# A minibinder against a Bacillales PTS EIIA type-2 domain

The starting design was a 73-residue helical minibinder that lay against a PTS EIIA type-2 domain-containing protein from Bacillales, mainly through its second and third helices.

Target: MRFLDTSLISLDVEAKDAQEAIRAAGQLLVEIGAAEDSYVEAMLTAFQEQGPYIVVAPHIAIPHAKAESGVHEASVSFVRLKQPVAFGHPENDPVELVFALGSSSSSEHIDLLRRLTTLLNEPTNIEALKAARTPEDIEGLIESSIIEQGE

Starting binder: NEDEEDEEIEEMIEEVLDILEENFGGPFDPEDIEELKEFAEEIVVNPKKKKSSPKRAKQILRIIKTLLKNFVP

Modelled complex:
């Protein structure tokens, strides 16, 4: 399982639209070998078909697709956009923080969901994600937030 | 009214559990269902942390609901 290690983090990413933002986050999963290109295409197709459902909170999107769509290792990537981008959500736009989620089983999906929601449930973590200067700052945040294990 | 907000949050937790049964096709592993139920309840009532506001708890539960739906077609 690969949860927001430094190879899965990209900051100040330029994207002109939601599709570029989703692809940037999904490509991080591909680059580490956790997912195939077909999974990135599945995320884009799901967004196109379902609309901005993946914009789950103000300024935050969590693109994902069906578990069987080409995921080899459970993983979460993070992209912070240099300029926020409209995804078309009536209330939560524009999006600045994008987390691509990939899992290959129900138990892996639940574990990633638990870790990600625990992270996002703390307002200070969201502030730290917005203020981070390097991927290592975010890795340090995750490590100091070992509360995911001690809770 | 805190009692009404607590009831609304409990209903959202049950809605998450219904999504698990409806969308995962066939019987879920009882351990996975119980783990997610415990986690959803922990977000709302955690004696070791500052209590999340009812608005925050609803937001996190909505995130969980969204991710569960998109895990199954």
């Amino acid at each position: 399982m690969r949860f927001l290690d430094t190879s899965l983090i990209s900051l100040d990413v330029e994207a002109k639209d939601a599709q570029e933002a989703i692809r940037a986050a999904g490509q991080l999963l591909v680059e580490i070998g956790a997912a195939e290109d077909s999974y990135v295409e599945a995320m884009l197709t799901a967004f196109q078909e379902q609309g901005p459902y993946i914009v789950v909170a103000p300024h935050i999107a969590i693109p994902h697709a069906k578990a069987e769509s080409g995921v080899h290792e459970a993983s979460v990537s993070f992209v912070r956009l240099k300029q926020p981008v409209a995804f078309g959500h009536p209330e939560n736009d524009p999006v600045e923080l994008v987390f691509a989620l990939g899992s290959s089983s129900s138990s892996e999906h639940i574990d990633l969901l638990r870790r990600l929601t625990t992270l996002l449930n703390e307002p200070t973590n969201i502030e730290a994600l917005k203020a981070a200067r390097t991927p290592e700052d975010i890795e340090g945040l995750i490590e100091s937030s070992i509360i995911e294990q001690g809770e | 009214n805190e009692d009404e907000e607590d009831e609304e949050i409990e209903e959202m937790i049950e809605e998450v559990l219904d999504i698990l049964e409806e969308n995962f096709g066939g019987p879920f592993d009882p351990e996975d269902i119980e783990e997610l139920k415990e986690f959803a309840e922990e977000i709302v009532v955690n004696p070791k942390k500052k209590k999340s506001s009812p608005k925050r708890a609803k937001q996190i539960l909505r995130i969980i609901k969204t991710l569960l739906k998109n895990f199954v077609p």

Binder helix 2 rested on the target helix that runs through S107, I110, R114 and T117, using D32, L36 and F39. Helix 3 stretched from target N121, past V56 and Y53, to H64 and H109. Along it, binder L67 sat among target I62, H64, L101 and L113, N70 hydrogen-bonded to target H64, and F71 lay against target A67, S105, S106 and H109.

Every structure and every effect on binding described here came from computation, not experiment. Each step added mutations to the reference, meaning the best design up to that point, and was compared with it. Mutations always refer to the binder.

## Step 1. E35D/L68A

E35D/L68A: binding was predicted to deteriorate versus the reference. Binder E35, on helix 2, had only grazed target R114, while L68, on helix 3, had rested against target L113. The variant could not be placed reliably on the target. Alanine may have left a hydrophobic patch uncovered, though the shorter acid could also have contributed. The starting design remained the reference.

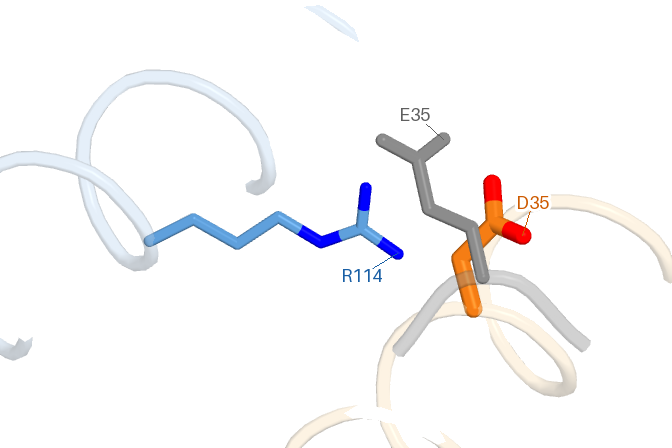
E35D beside target R114, with the old side chain gray, the new one orange and target residues blue. The close-ups each come from a single predicted structure, whose polar contacts are dashed; the text goes by what most predictions agree on, which may be fewer bonds.

## Step 2. Q59A/N70S

If tested, Q59A/N70S would be expected to come out level with the reference. On helix 3, A59 gave up the glutamine's contacts with target A57 and P58. S70 no longer reached target Y53 but preserved the hydrogen bond to H64. Binder S52 also lost its bond to target N121. These contacts apparently mattered little on balance, and the pair was not kept.

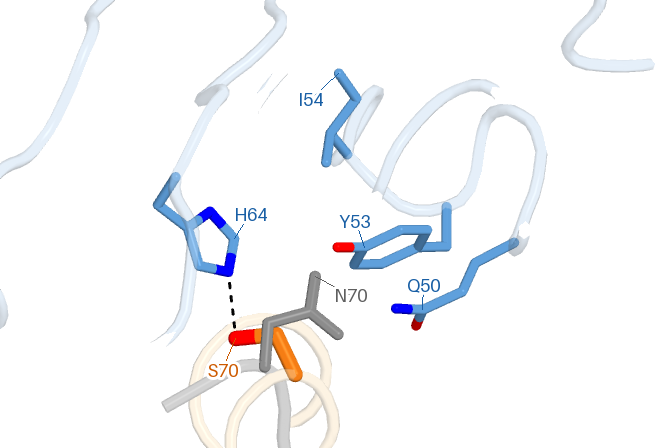
N70S with target Q50, Y53, I54 and H64.

## Step 3. F24Y/K69R

The computed binding call for F24Y/K69R was no change. Binder loop position 24 had no lasting contact with the target as either aromatic residue. On helix 3, K69 had leaned on target Y53 and arginine did not, which suggested that this contact was dispensable. The reference stayed as it was.

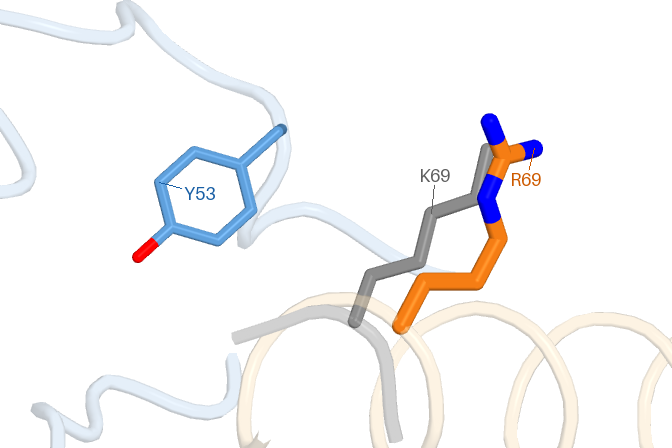
K69R near target Y53.

## Step 4. K49L/K65M/L68A

K49L/K65M/L68A was evaluated next, and it gave a looser predicted binder than the reference. Neither lysine, K49 in a loop or K65 on helix 3, had engaged the target steadily, whereas L68 had covered target L113. No dependable binding mode emerged. Sharing L68A with step 1 made the missing leucine the likeliest cause, although it was never changed alone. All three mutations were dropped.

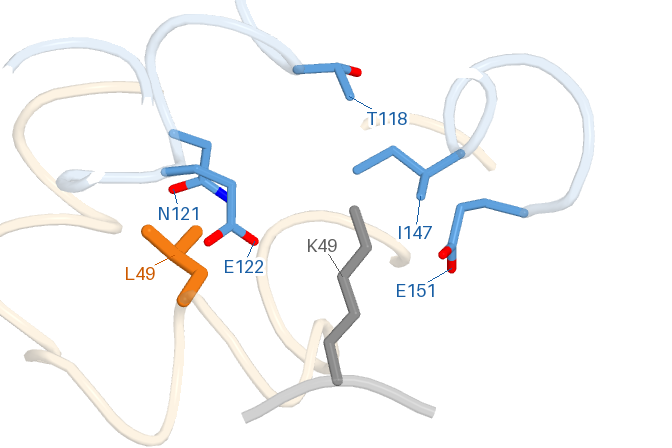
K49L, laid onto the earlier design's pose, near target T118, N121, E122, I147 and E151.

## Step 5. F39Y/L67K

After F39Y/L67K, the binder showed a predicted loss in affinity relative to the reference. Binder F39 had lain against target R114 and T117, and L67 had filled the pocket formed by target I62, H64, L101 and L113. The variant's position on the target was uncertain. Burying a charged lysine in that largely nonpolar pocket was probably costly, though the tyrosine's effect could not be separated. Neither was retained.

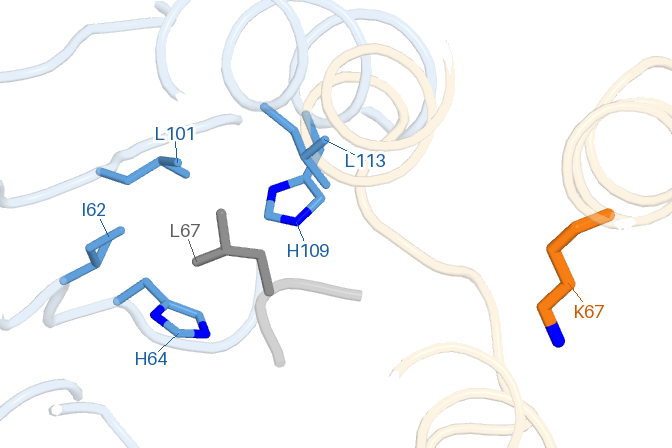
L67K, laid onto the earlier design's pose, among target I62, H64, L101, H109 and L113.

## Step 6. F39M/T66S

F39M/T66S: modelled binding fell below that of the reference. Flexible methionine replaced the ring that had met target R114 and T117, and serine removed a methyl group from the helix 3 residue facing target Y53 and V56. No trustworthy arrangement was found for the complex. Less nonpolar coverage at position 66 was one plausible reason, and the pair was discarded.

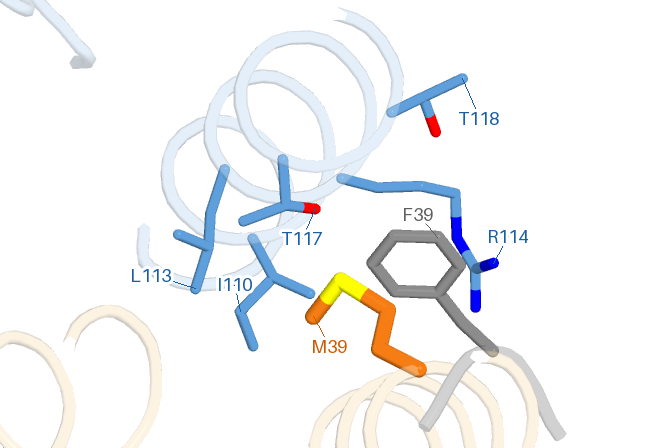
F39M with target I110, L113, R114, T117 and T118.

## Step 7. E35S/I60M

In a test, E35S/I60M would be expected to come out ahead of the reference. Binder S35 hydrogen-bonded to target R114, which the glutamate had merely brushed. On helix 3, M60 kept the isoleucine's contacts with target T117 and N121 and also reached L120, as suited a longer nonpolar side chain. Binder I63 lost touch with target T117. Either new interaction could have supplied the gain, and this variant became the reference.

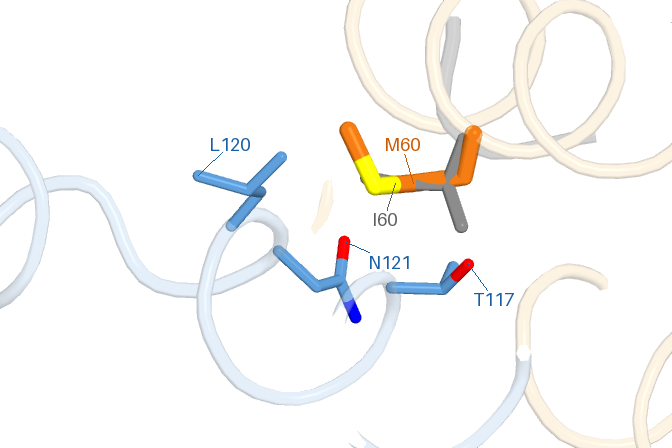
I60M with target T117, L120 and N121.

## Step 8. D32F/F71Y

The predicted binding call for D32F/F71Y was a large loss. Binder D32 had sat against target S107 and I110, and F71 against target S105, S106 and H109. The variant had no well-defined placement. Both mutations added bulk near the start of the same target helix, so crowding by the new ring or the new hydroxyl was a possible cause. Both were rejected.

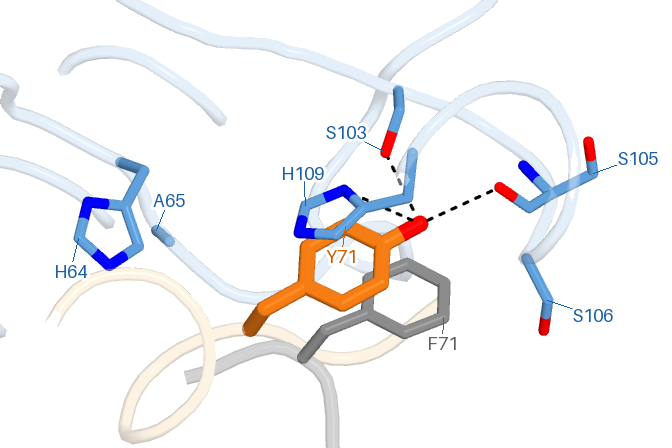
F71Y with target H64, A65, S103, S105, S106 and H109.

## Step 9. T66V/N70G

Evaluating T66V/N70G gave a tighter predicted binder than the reference. Binder V66 kept the contacts with target Y53 and V56 and added a backbone hydrogen bond to H64. G70 gave up the asparagine's bonds to target Y53 and H64, only skimming H64, A65 and K66, and binder S35 lost its bond to target R114.

Valine resembles threonine with a methyl in place of the hydroxyl, which may have suited its nonpolar neighbours. Glycine may have let the end of the helix settle closer. The two were carried forward together.

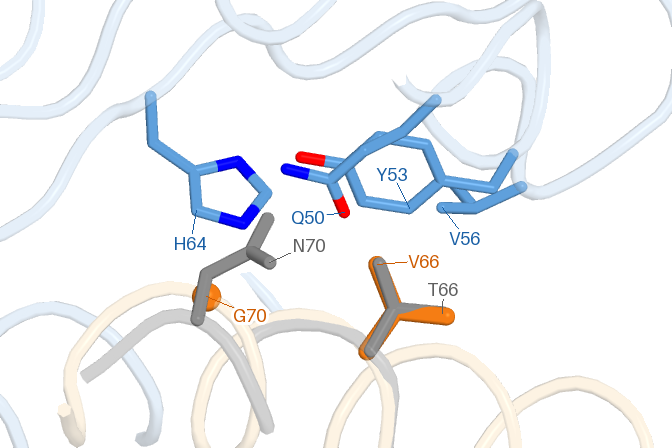
N70G and T66V with target Q50, Y53, V56 and H64.

## Step 10. F39L/A40I/L67P

After F39L/A40I/L67P, the binder showed a computed gain in affinity over the reference. On helix 2, L39 still met target R114 but not T117, and position 40 stayed out of the interface. P67 reproduced the leucine's pocket contacts and its backbone hydrogen bond to target H109. Binder I63 regained target T117, while binder I43 and I64 lost target N121 and L113, respectively.

Proline usually disrupts helices, but it is compact and nonpolar, and it may have been tolerated this near the end of helix 3. The contacts did not explain the gain. All three mutations entered the reference.

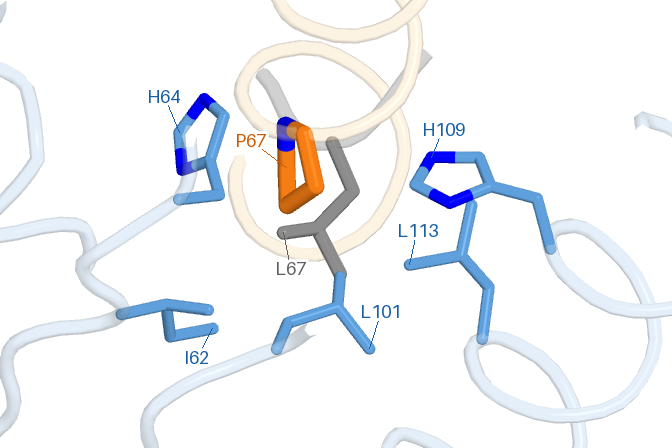
L67P among target I62, H64, L101, H109 and L113.

## Step 11. L39F/G70N/F71A

L39F/G70N/F71A: binding was predicted to deteriorate sharply versus the reference. The two reversions restored earlier contacts, binder F39 with target T117 and binder N70 with target H64. A71 touched only target H109, whereas the phenylalanine had also covered A67, S103, S105 and S106. Binder D32 lost its hydrogen bond to target S106, and binder V66 its backbone bond to target H64. The missing ring was the leading suspect, though the reversions also undid parts of two earlier gains. None was kept.

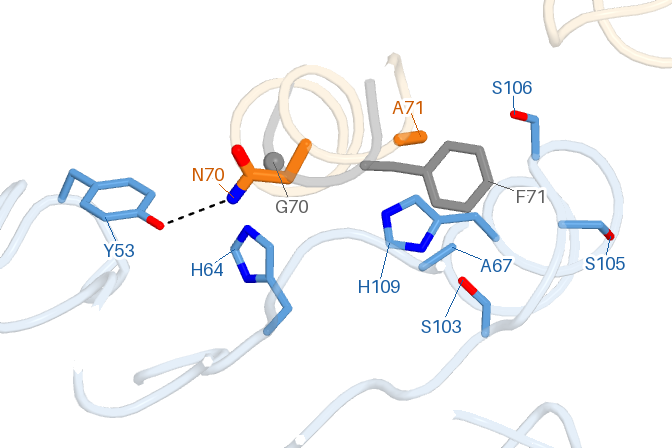
F71A and G70N with target Y53, H64, A67, S103, S105, S106 and H109.

## Step 12. I63V/L68N

If tested, I63V/L68N would be expected to finish far behind the reference. On helix 3, I63 had nestled among target V56, I62, T117 and L120, and L68 had covered target L113. The variant could not be positioned with any certainty. A smaller residue at 63 and a polar one at 68 probably weakened the hydrophobic centre of the interface, consistent with steps 1 and 4. The reference was unchanged.

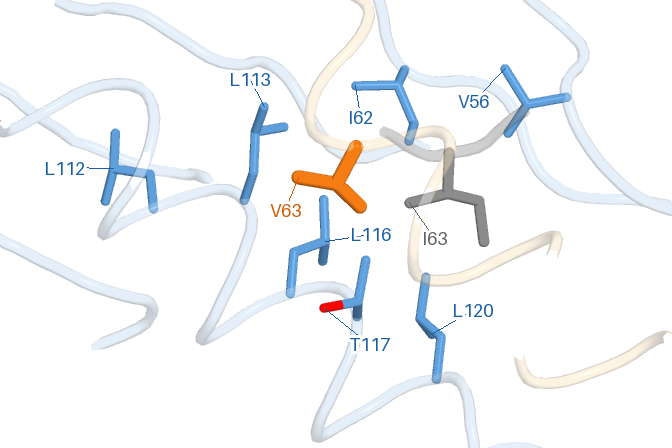
I63V, laid onto the earlier design's pose, among target V56, I62, L112, L113, L116, T117 and L120.

## Step 13. R56Q/I64L

The modelled binding call for R56Q/I64L was no change. Early in helix 3, glutamine traded the arginine's contact with target P123 for hydrogen bonds to the side chain and backbone of N121. Position 64 switched from target T117 to L113. Binder K48 gained a salt bridge with target E148, while binder D32 and F71 lost packing against target S106 and S103, respectively. Gains and losses may have cancelled, and the pair was set aside.

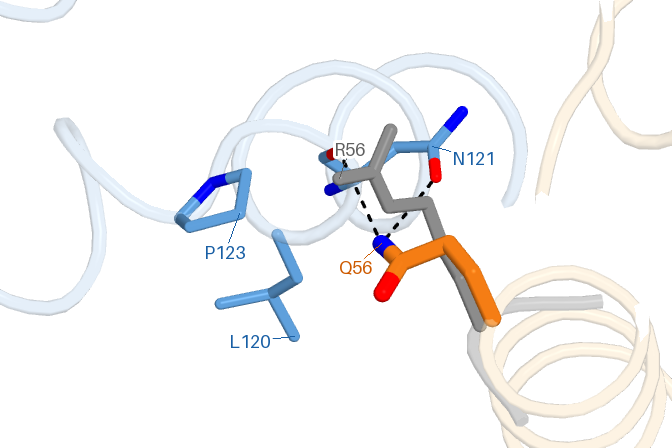
R56Q with target L120, N121 and P123.

## Step 14. L39Q/R62K

L39Q/R62K, once evaluated, yielded a much looser predicted binder than the reference. Binder L39 had rested on target R114, while R62, on helix 3, had only brushed target V56. No credible bound arrangement was obtained. A polar amide may have been a poor substitute for leucine between the two helices, but a role for the arginine could not be excluded. Neither mutation was adopted.

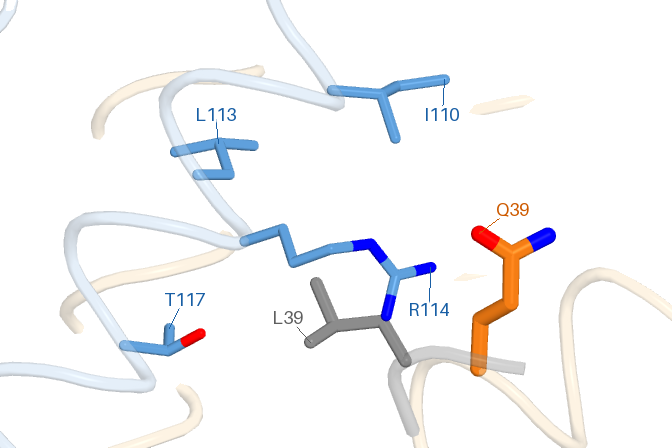
L39Q, laid onto the earlier design's pose, with target I110, L113, R114 and T117.

## Step 15. F28H/F71H

After F28H/F71H, the binder showed a large predicted loss in affinity relative to the reference. Binder F28, in a loop, had covered target S106 and I110, but H28 hardly reached S106. H71 held none of the phenylalanine's contacts. The binder shifted, bringing its L20 onto target S106 and I110 and its F24 onto target A67, while binder P27 and D32 lost their hydrogen bonds to S106. The smaller, more polar rings apparently could not hold this end in place, and both were discarded.

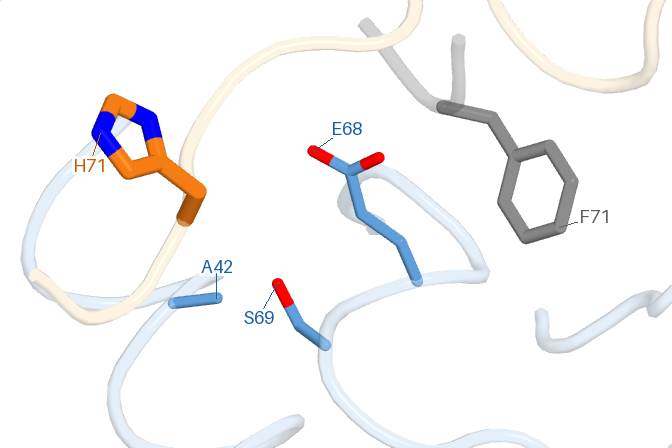
F71H, with the old binder laid onto the new pose, near target A42, E68 and S69.

## Step 16. P27V/R56Q/V72A

P27V/R56Q/V72A: computed binding improved over the reference. In the binder loop, V27 exchanged the proline's backbone hydrogen bond to target S106 for a nonpolar contact with target A67. Q56 again bonded to the side chain and backbone of target N121, and position 72 still only grazed target K66. Binder L39 gained target L113, while binder D32 lost packing against target S106. Since R56Q had brought no net gain alongside I64L, it could not be credited alone. The triple mutant became the reference.

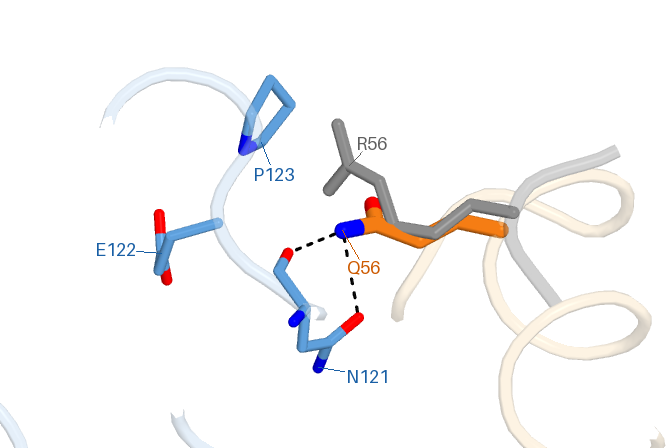
R56Q with target N121, E122 and P123.

## Step 17. E31K/L36V

Put to the test, E31K/L36V would be expected to come out ahead of the reference. On helix 2, position 31 had no persistent target contact with either charge. V36 sat firmly against target I110, which the leucine by then scarcely touched. The shorter, branched side chain may have fitted better, though the charge reversal could have acted at longer range or within the binder. Both were carried forward.

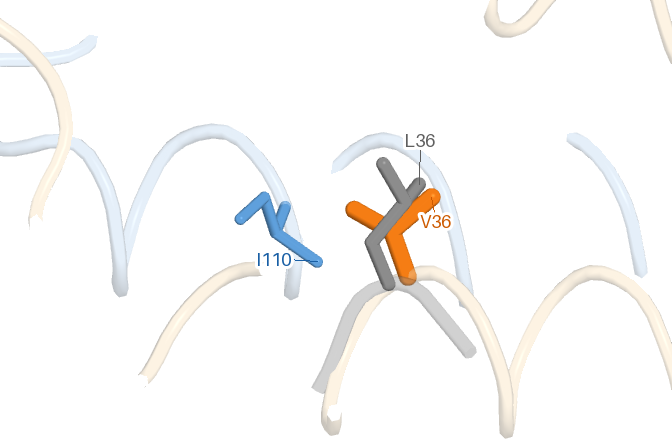
L36V beside target I110.

## Step 18. N46T/K49R

The predicted binding call for N46T/K49R was no change. Both positions lay in the binder loop between helices 2 and 3 and had made no lasting target contact. T46 made none either, and R49 only just reached target E122 and E151. The opposite charges were compatible but probably too loosely paired to help, and the reference stood.

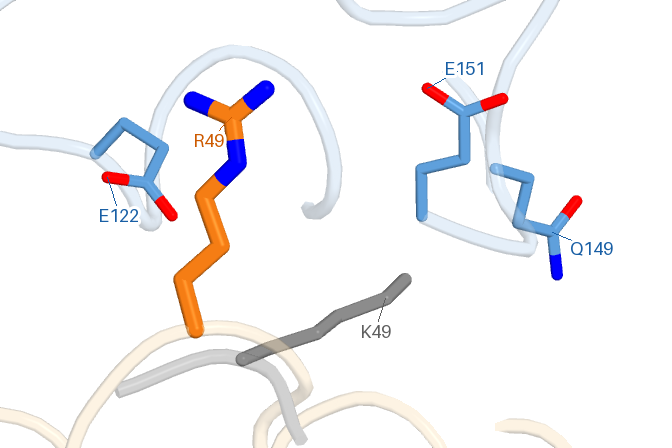
K49R near target E122, Q149 and E151.

## Step 19. E38F/V66L/P67I

The variant evaluated was E38F/V66L/P67I, and it was predicted to bind far more loosely than the reference. On helix 2, F38 lost the glutamate's faint contact with target R114. Binder L66 spread onto target I54 and H64, while I67 kept target L101 and L113 and traded H64 for H109. Binder I64 moved from target T117 to L113, and binder A72 gained a backbone bond to target K66. However, binder G70 lost its backbone pairing with K66, and binder V27 left target A67. The larger side chains may have displaced the end of helix 3 despite their added contacts. The mutations were not kept.

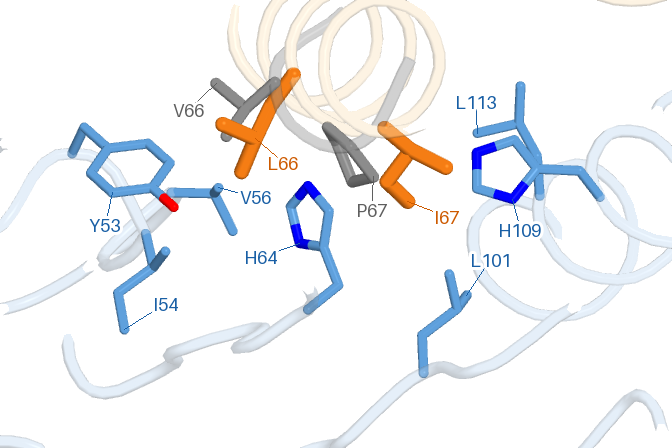
P67I and V66L with target Y53, I54, V56, H64, L101, H109 and L113.

## The final design and what the target favors

The best design overall came from step 17. It carried P27V/E31K/E35S/L36V/F39L/A40I/R56Q/I60M/T66V/L67P/N70G/V72A, had a confidently modelled interface, and was predicted to bind far better than the starting design.

Final binder: NEDEEDEEIEEMIEEVLDILEENFGGVFDPKDIESVKELIEEIVVNPKKKKSSPKQAKQMLRIIKVPLKGFAP

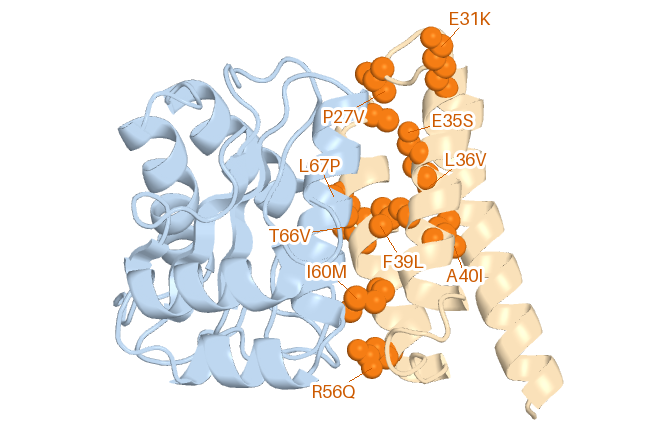
The whole final complex, with the target pale blue, the binder pale orange and side chains that differ from the start as orange spheres.

The predictions favored a closely fitted nonpolar face on helix 3, though mutations always came in groups and single-position preferences remained inferences. Binder M60 and I63 covered target T117 and L120, V66 met target Y53 and V56, P67 filled the pocket by target L101 and L113, and L68 covered L113. A small residue suited binder position 70, where glycine paired its backbone with target K66, and phenylalanine suited 71, against target S103, S105, S106 and H109.

Outside helix 3, the predictions favored nonpolar side chains at binder 27 and 28, against target A67 and S106, and aliphatic ones at 36 and 39, against target I110, L113 and R114. Polar groups lined the edges: binder D32 bonded to target S106, Q56 to target N121, and E42 formed a salt bridge with target R114.

The changes to avoid, going by the predicted losses, were a charge at binder 67, smaller or polar residues at 63 and 68, glutamine at 39, and replacement of the phenylalanines at 28 and 71. Extra bulk at 32, or at 66 and 67 together, also accompanied large predicted losses.